# Designing an antibody against a CheY-like receiver domain

The target is CheY, a chemotaxis protein, or a CheY-like receiver domain, from Hyphomicrobiales.

Target sequence: MISSSTGIILVVEDEPILRMVMSDQLGDLGFTTIEAEDASAALPVLAGDLPIALMITDVELPGMDGRALAERALALRPSLGILFSTGDVAGIRLWPGFDPATMQAIGKPFEVKDLVAAMTALIKQPLEAAGEGQ

Starting antibody Fv, numbered sequentially along each chain: VH: EVQLVESGGGLVQPGGSLRLSCAASGFDFDGSFMHWVRQAPGKGLEWVAYIFILLDRKYYADSVKGRFTISADTSKNTAYLQMNSLRAEDTAVYYCARTDFYYFDVPTGMQYWGQGTLVTVSS VL: DIQMTQSPSSLSASVGDRVTITCRASQSIDHRLAWYQQKPGKAPKLLIYSAFNLYSGVPSRFSGSRSGTDFTLTISSLQPEDFATYYCQQKYSTPRTFGQGTKVEIK

This is the structural model for those sequences.
Amino acid sequence: MISSSTGIILVVEDEPILRMVMSDQLGDLGFTTIEAEDASAALPVLAGDLPIALMITDVELPGMDGRALAERALALRPSLGILFSTGDVAGIRLWPGFDPATMQAIGKPFEVKDLVAAMTALIKQPLEAAGEGQ
Amino acid sequence: EVQLVESGGGLVQPGGSLRLSCAASGFDFDGSFMHWVRQAPGKGLEWVAYIFILLDRKYYADSVKGRFTISADTSKNTAYLQMNSLRAEDTAVYYCARTDFYYFDVPTGMQYWGQGTLVTVSS
Amino acid sequence: DIQMTQSPSSLSASVGDRVTITCRASQSIDHRLAWYQQKPGKAPKLLIYSAFNLYSGVPSRFSGSRSGTDFTLTISSLQPEDFATYYCQQKYSTPRTFGQGTKVEIK
Repeated sequence: MISSSTGIILVVEDEPILRMVMSDQLGDLGFTTIEAEDASAALPVLAGDLPIALMITDVELPGMDGRALAERALALRPSLGILFSTGDVAGIRLWPGFDPATMQAIGKPFEVKDLVAAMTALIKQPLEAAGEGQ
Repeated sequence: EVQLVESGGGLVQPGGSLRLSCAASGFDFDGSFMHWVRQAPGKGLEWVAYIFILLDRKYYADSVKGRFTISADTSKNTAYLQMNSLRAEDTAVYYCARTDFYYFDVPTGMQYWGQGTLVTVSS
Repeated sequence: DIQMTQSPSSLSASVGDRVTITCRASQSIDHRLAWYQQKPGKAPKLLIYSAFNLYSGVPSRFSGSRSGTDFTLTISSLQPEDFATYYCQQKYSTPRTFGQGTKVEIK
């Protein structure tokens, strides 16, 4: 069960049209989003106090790539769900830092059903702890 | 090719009920948002409701909350608007519309619209 | 609810004119705004999504822009098929709300 009232989705994508559109689509699903064009924009948000329920990140980012970003994000927020968006799902799953307890990957191009399934798997732990009453 | 066909409009007395249908054809019915938008004669557009079919998440305009129910039947590729306790101000052409998800050509508005069905609420 | 205030409510223009329609949101809505065109007796058609991006098949004479909570639809050189009513819609929150519409008429 996904609830728009329980958190913010951080979208890390360097292509500005894709970033804008992903945020729009997540908004249509009822989520609040924060956009970041790269890791240097994402890390201050992750270090702050906002309730980030999920980070969706491209793997290929300028500067720090999405894998390194995910390691830094989990150091700051150990229970954060991380969804990698990649052209190489098999490669990200073979990465030694990939932890299926906190991480999922979806292939580009992806369908909304795969996005929703991955988000449900990653967000559900915080939502089930908070959302049983409604 | 995506097509949307509304049906179920007609003349009804105040306090009555009517059920609108929106038959969809095309791909990915589950992965879409279905909307109802209405337009009173000579007036502007008013959003009424939408459903995200995959999660059965429903949202309503304040003017219709408690009276209207949006739903979908994925086995029939059809969305519905159950309208109860109808009032004269509900008189309008009712459009169904669809929002899809795409990752490269990314329209986030209502890309597909039906031709509308007229609902008249009159004594 | 987020109110969308469109201006002008109507305008008269000639073929070839530059036409500008403004939509103001009652609060920040980021880029989550769409523009629709509607001709009499027809369903609306999507023109612009995410404030800036042309929907597939929309002529390049249409453009969208944003300054804070003010959004603008521009038609750089009006064509005969552009005489219609134009609506903005915010997609930031529910309920979704439309502007009141701007009717573009032949002068």

All structures and binding outcomes here are computed predictions, not measurements.

## The light chain at the target's acidic helix

The first candidate is light-chain Lys91Leu, in CDR-L3, where the lysine forms a salt bridge with target Asp28. The substitution is predicted to be strongly unfavorable for binding, so the starting design remains the running best. The model cannot place the variant reliably. Leucine cannot pair with a carboxylate, and in this setting target Asp28 may need the polar partner it has lost.

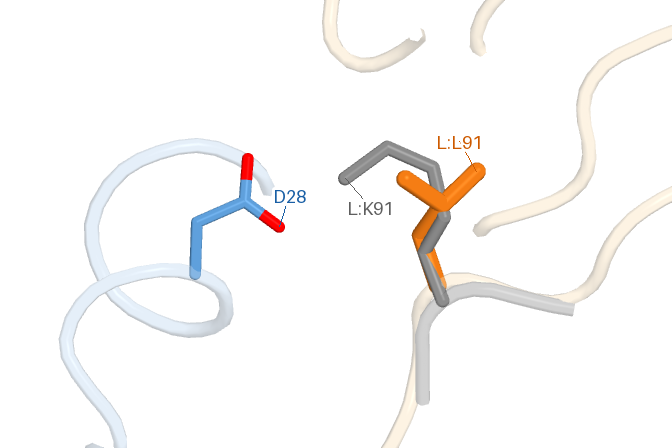
Light-chain Lys91Leu is laid onto the earlier pose near target Asp28, with the old side chain gray, the new one orange and the target blue. Here and below, any dashes link polar atoms that lie close in one sampled model; only those that persist from model to model count as bonds in the text.

Next comes light-chain Ser50Asn, in CDR-L2. The serine rests against target Met20 and hydrogen-bonds to target Asp24. The variant's predicted binding falls far short of the running best, and it is dropped. Again, no dependable pose emerges. A longer, polar amide may fit poorly beside the hydrophobic part of this helix.

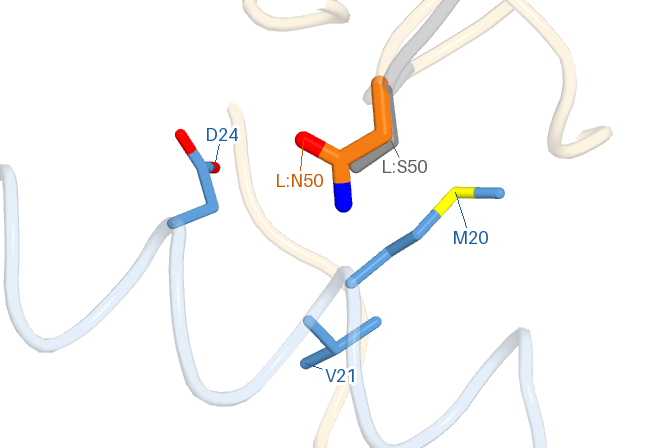
Light-chain Ser50Asn is shown with target Met20, Val21 and Asp24.

## CDR-H3 and its neighbors

Heavy-chain Tyr59Phe and Phe101Val are tried together. Tyr59, in CDR-H2, has no persistent contact, while Phe101, in CDR-H3, lies against target Gln25, Leu29 and Val112. The pair leaves the modelled hold on the target looser than that of the running best and is discarded. Phe59 reaches target Gln134, but Val101 keeps only target Val112. Valine is probably too short to span the two target helices, although either substitution could contribute to the loss.

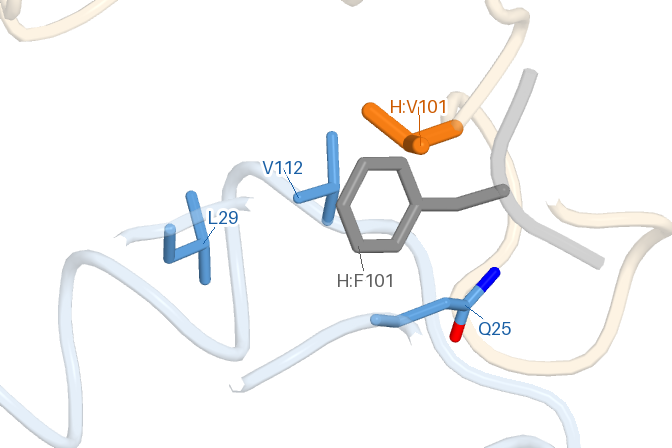
Heavy-chain Phe101Val is shown with target Gln25, Leu29 and Val112.

The next candidate combines heavy-chain Tyr102Gly and Phe104Gly. Tyr102 has no lasting contact, and Phe104 only grazes target Leu18 and Pro109. The predicted outcome, compared with the running best, is a large gain, and both glycines are carried forward. The Gly102 backbone hydrogen-bonds to target Gln25, while Gly104 just brushes target Leu18 and Val21.

Other heavy-chain residues gain packing: Leu54 on target Val112, Phe101 on target Leu115, and Tyr103 on target Lys108. Removing two underused rings may let the loop settle closer, since glycine needs little room and allows unusual backbone angles. The credit belongs to the pair.

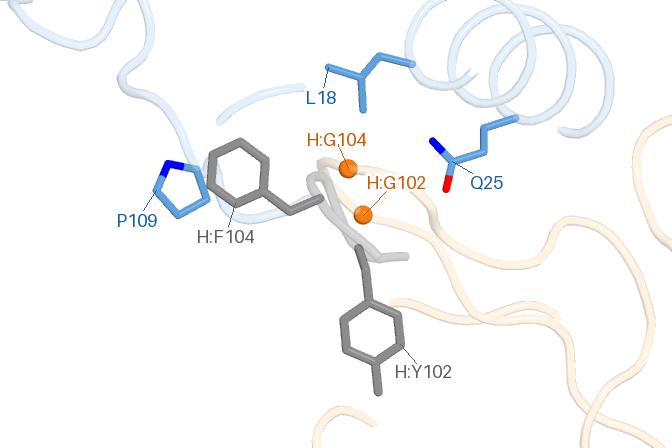
Heavy-chain Phe104Gly and Tyr102Gly are shown with target Leu18, Gln25 and Pro109.

Heavy-chain Thr99Gln and light-chain Pro95Arg replace two CDR3 residues that have no regular contact with the target. Predicted affinity improves over the running best, and both are kept. Gln99 hydrogen-bonds to target Asp28, and Arg95 forms a salt bridge with Glu132 in the target's C-terminal tail. Light-chain Arg32 gains a hydrogen bond to target Ser23, while light-chain His31 loses one to target Glu35. Both longer side chains reach acidic partners, so either could explain the gain.

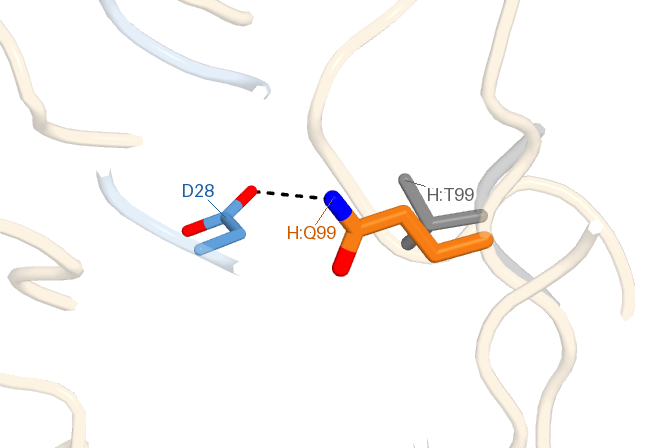
Heavy-chain Thr99Gln is shown with target Asp28.

Heavy-chain Gly102Lys is then paired with light-chain Arg95Asn. The glycine backbone bonds to target Gln25, and the arginine pairs with target Glu132. The combination is predicted to be highly unfavorable for binding and is set aside. Lys102 keeps the backbone bond and adds a salt bridge to target Glu111, while Asn95 has no stable partner.

The pose shifts as well. Heavy-chain Tyr103 leaves target Lys108 and meets target Met22, Gln25 and Leu26, and CDR-H2 loses contacts with target Leu29 and Leu127. The new salt bridge may come at the cost of the overall fit, though the two substitutions are not separated here.

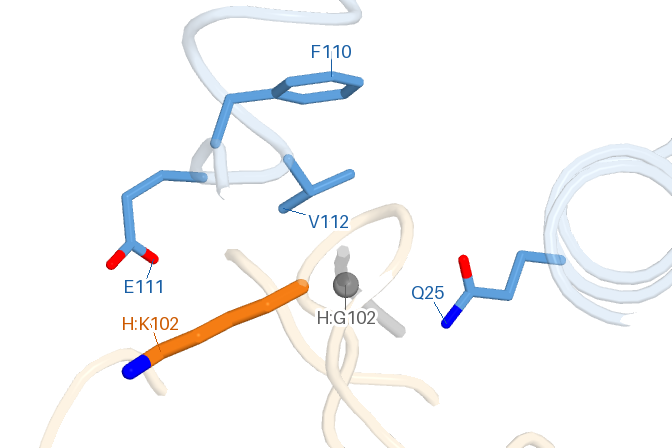
Heavy-chain Gly102Lys is shown with target Gln25, Phe110, Glu111 and Val112.

## The helix face and the surrounding loops

The next candidate carries light-chain Ser50Val and Lys91His. Ser50 contacts target Met20 and Asp24, and Lys91 pairs with target Asp28. Its predicted binding parallels the running best, which stays in place. Val50 gives up the hydrogen bond but packs against target Met20 and Val21. His91 lies against target Asp24 and hydrogen-bonds to target Asp28. Light-chain His31 also regains target Glu35, and light-chain Tyr49 meets target Val21.

These exchanges appear to balance. Position 50 can evidently do without its hydrogen bond here, which suggests that asparagine's difficulty is its shape or polarity.

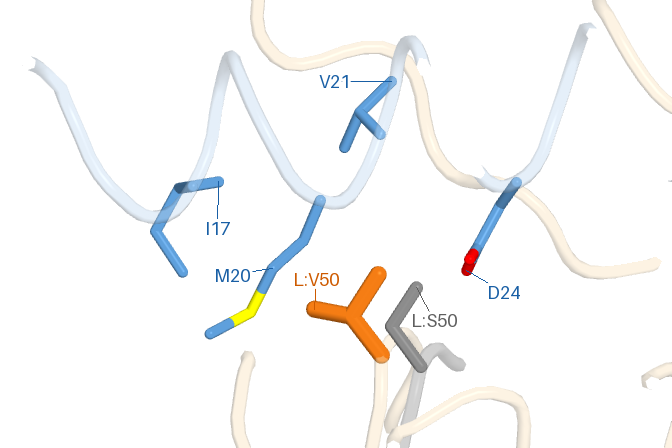
Light-chain Ser50Val is shown with target Ile17, Met20, Val21 and Asp24.

Heavy-chain Phe101Tyr adds a hydroxyl to the ring that touches target Gln25, Leu29, Val112 and Leu115. It leaves the computed hold much looser than that of the running best and is not adopted. Tyr101 retains target Gln25 and Val112 but loses both leucines. Heavy-chain Leu54 also leaves target Val116, and heavy-chain Tyr59 loses a hydrogen bond to the target Leu29 backbone. Burying a hydroxyl among hydrophobic side chains is probably costly. Together with the valine candidate, this points to a site that favors a large, nonpolar residue.

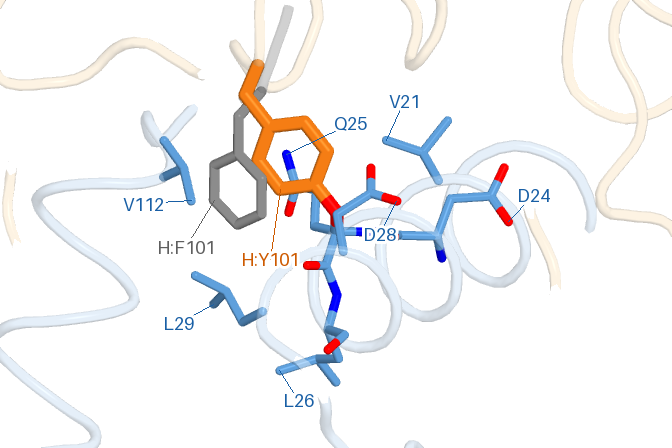
Heavy-chain Phe101Tyr is shown with target Val21, Asp24, Gln25, Leu26, Asp28, Leu29 and Val112.

Heavy-chain Tyr103Val alters the residue lying across the target loop of Lys108, Pro109 and Phe110. Against the running best, the predicted outcome is a loss, so tyrosine stays. Val103 reaches only target Phe110, and heavy-chain Leu54 loses target Val112. Light-chain Arg32 trades hydrogen bonds to target Ser23 and Thr33 for contacts with target Gly27 and Asp28. A broad ring likely covers the proline and the lysine's hydrocarbon stem in a way that valine cannot.

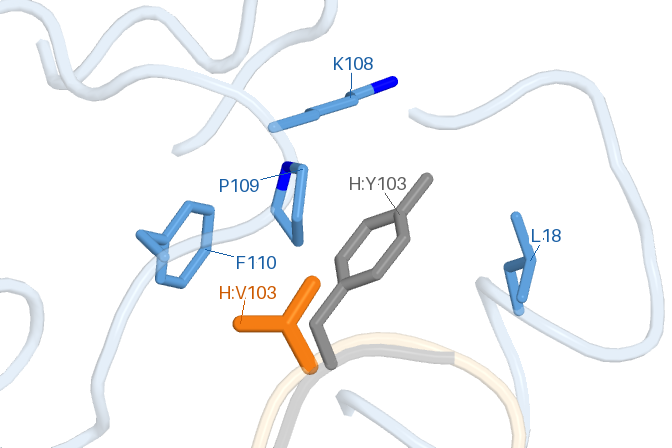
Heavy-chain Tyr103Val is shown with target Leu18, Lys108, Pro109 and Phe110.

Light-chain Arg95Ser changes the salt-bridge partner of target Glu132. Predicted affinity is retained at about the level of the running best, which is not replaced. Ser95 makes no consistent contact, while heavy-chain Lys65 picks up target Gln134. A salt bridge to a presumably mobile tail may be worth little. By inference, Gln99 is the likelier source of the earlier paired gain, and Lys102 of the paired loss.

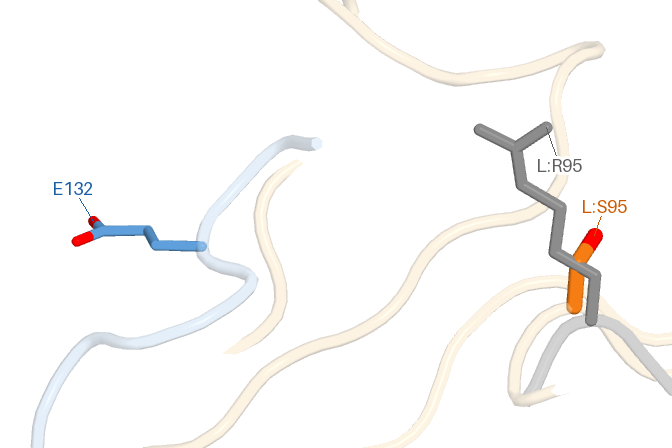
Light-chain Arg95Ser is shown with target Glu132.

Heavy-chain Gly102Ser puts a small side chain where the backbone bonds to target Gln25. It is predicted to be strongly unfavorable for binding, and glycine is kept. The backbone bond survives, but other contacts disappear: heavy-chain Tyr59 with target Leu29, heavy-chain Asp105 with target Ile17, and light-chain Arg32 with target Ser23. The heavy chain's own Asp28 also comes near the like-charged target Glu111. With tyrosine, lysine and serine all found in poorer designs, this position probably needs glycine's compactness or backbone freedom.

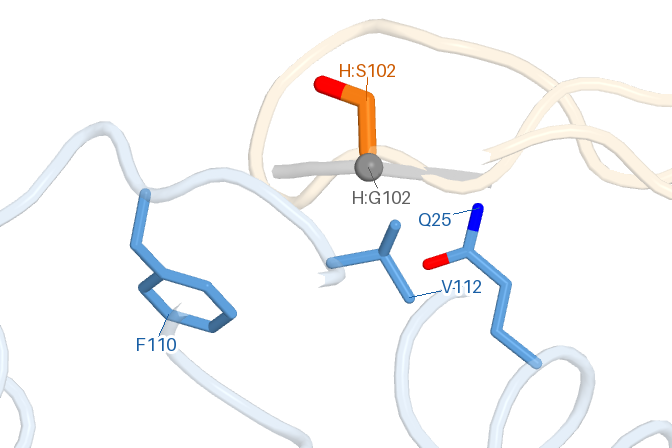
Heavy-chain Gly102Ser is shown with target Gln25, Phe110 and Val112.

## Around target Asp28 and along the rim

Light-chain Lys91Leu returns, now in a design containing both glycines, heavy-chain Gln99 and light-chain Arg95. The lysine still forms its salt bridge with target Asp28. The variant's predicted binding outperforms the running best, and Leu91 is carried forward. The leucine makes only glancing contact with target Asp28. Heavy-chain Val106 gains packing on target Val21, while heavy-chain Thr108 leaves target Asp24 and light-chain Arg32 loses its bonds to target Ser23 and Thr33.

These contacts do not fully explain the reversal. Possibly Gln99 now helps satisfy target Asp28, making a lysine near light-chain Arg32 and Arg96 dispensable. A substitution's effect can depend on the design around it.

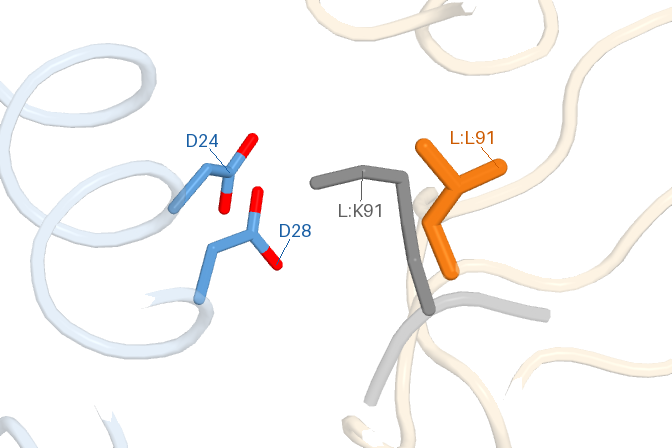
Light-chain Lys91Leu is shown with target Asp24 and Asp28.

Heavy-chain Arg57Lys changes a CDR-H2 residue that hydrogen-bonds to the backbone of target Leu29 and Leu127. It leaves the modelled hold about as it is in the running best, so arginine remains. Lys57 preserves these bonds and packs against target Leu29, Leu127 and Ala129. Either long, basic side chain seems able to serve the backbone carbonyls.

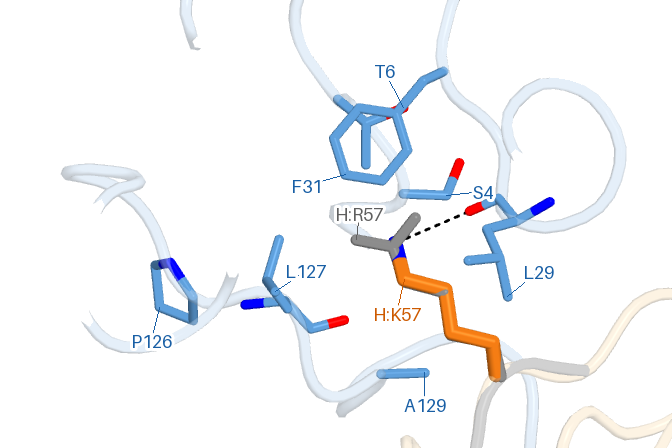
Heavy-chain Arg57Lys is shown with target Ser4, Thr6, Leu29, Phe31, Pro126, Leu127 and Ala129.

Heavy-chain Val106Phe enlarges the CDR-H3 residue resting on target Val21. Relative to the running best, the computed outcome is a loss, and valine stays. Phe106 only skims target Val21 and Gln25, although heavy-chain Phe101 gains target Phe110 and light-chain Ser50 gains target Met20. The ring may be too bulky to sit snugly on this stretch of helix.

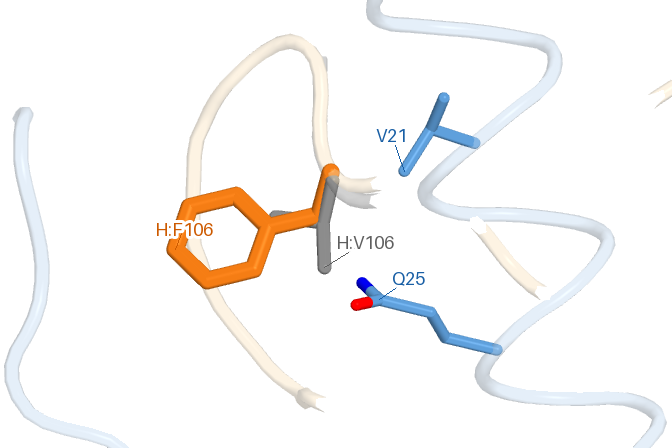
Heavy-chain Val106Phe is shown with target Val21 and Gln25.

Heavy-chain Phe33Tyr is combined with light-chain Leu91Pro. Phe33, in CDR-H1, packs against target Asp28 and Leu29, and Leu91 lightly touches target Asp28. Predicted affinity is greatly diminished versus the running best, and neither is kept. The model settles on no trustworthy arrangement, so contacts offer no explanation. The hydroxyl might crowd the helix, or proline might distort CDR-L3.

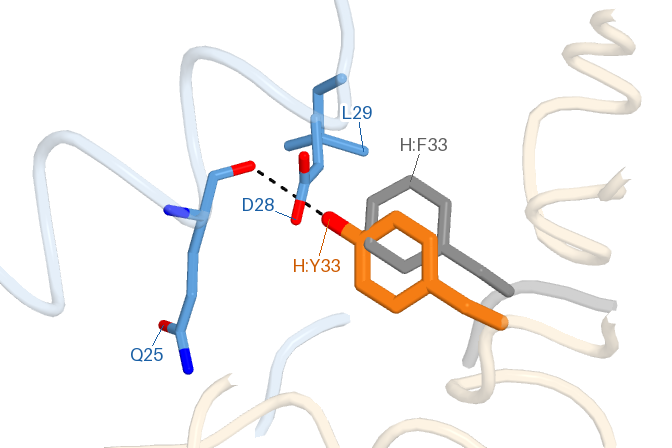
Heavy-chain Phe33Tyr is shown with target Gln25, Asp28 and Leu29.

Another candidate joins heavy-chain Tyr103Val to light-chain Arg32Leu. The tyrosine covers target Lys108, Pro109 and Phe110, while the CDR-L1 arginine forms salt bridges with target Asp24 and Asp28. The pair is predicted to be very unfavorable for binding and is dropped. No reliable pose is found. Val103 alone is unfavorable in an earlier design, and removing a charge from the acidic helix plausibly deepens the loss, although Leu32 is never tested alone.

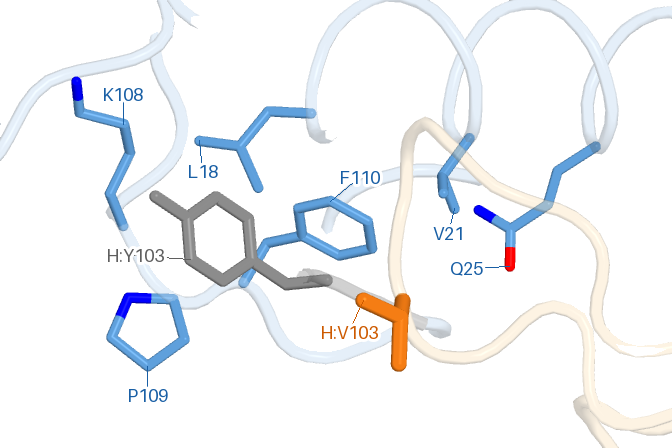
Heavy-chain Tyr103Val is laid onto the earlier pose with target Leu18, Val21, Gln25, Lys108, Pro109 and Phe110.

## What the target wants from a binder

The best design overall carries heavy-chain Thr99Gln, Tyr102Gly and Phe104Gly, with light-chain Lys91Leu and Pro95Arg. Its interface is modelled with confidence, and its predicted binding is far better than that of the starting design.

Final sequences: VH: EVQLVESGGGLVQPGGSLRLSCAASGFDFDGSFMHWVRQAPGKGLEWVAYIFILLDRKYYADSVKGRFTISADTSKNTAYLQMNSLRAEDTAVYYCARQDFGYGDVPTGMQYWGQGTLVTVSS VL: DIQMTQSPSSLSASVGDRVTITCRASQSIDHRLAWYQQKPGKAPKLLIYSAFNLYSGVPSRFSGSRSGTDFTLTISSLQPEDFATYYCQQLYSTRRTFGQGTKVEIK

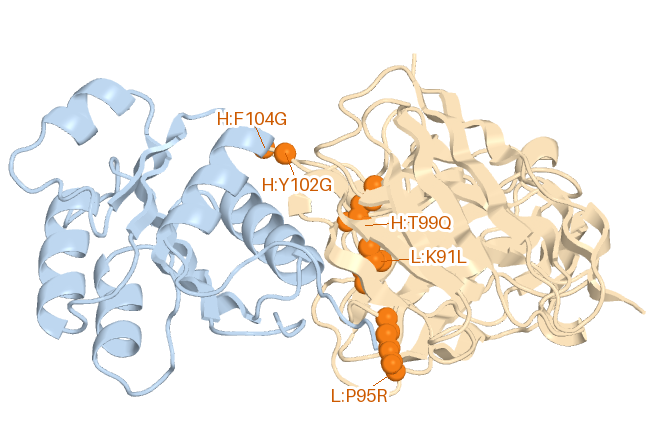
The final complex shows the target in pale blue, the binder in pale orange and the side chains that differ from the start as orange spheres.

The predictions favor nonpolar packing on target Leu29, Val112, Leu115 and Val116, supplied by heavy-chain Phe101 alongside Phe33, Phe52, Leu54 and Leu55. They also favor a broad ring at heavy-chain 103 over the target's Lys108–Phe110 loop, and a compact hydrophobic residue at heavy-chain 106 against target Val21. Glycines at heavy-chain 102 and 104 appear to let CDR-H3 bring these contacts together.

Target Asp24 and Asp28 call for basic or hydrogen-bonding partners, here light-chain His31, Arg32 and Arg96 and heavy-chain Gln99. In that setting, leucine is favored over lysine at light-chain 91. Heavy-chain 57 accepts arginine or lysine, and the salt bridge from light-chain 95 to the target's tail appears optional.

The predictions argue against a side chain at heavy-chain 102, a hydroxyl on the ring at 101, shrinking 101 or 103 to valine, and a bulky ring at 106. They also disfavor asparagine at light-chain 50, and removing a partner of target Asp28 before the rest of the interface can compensate.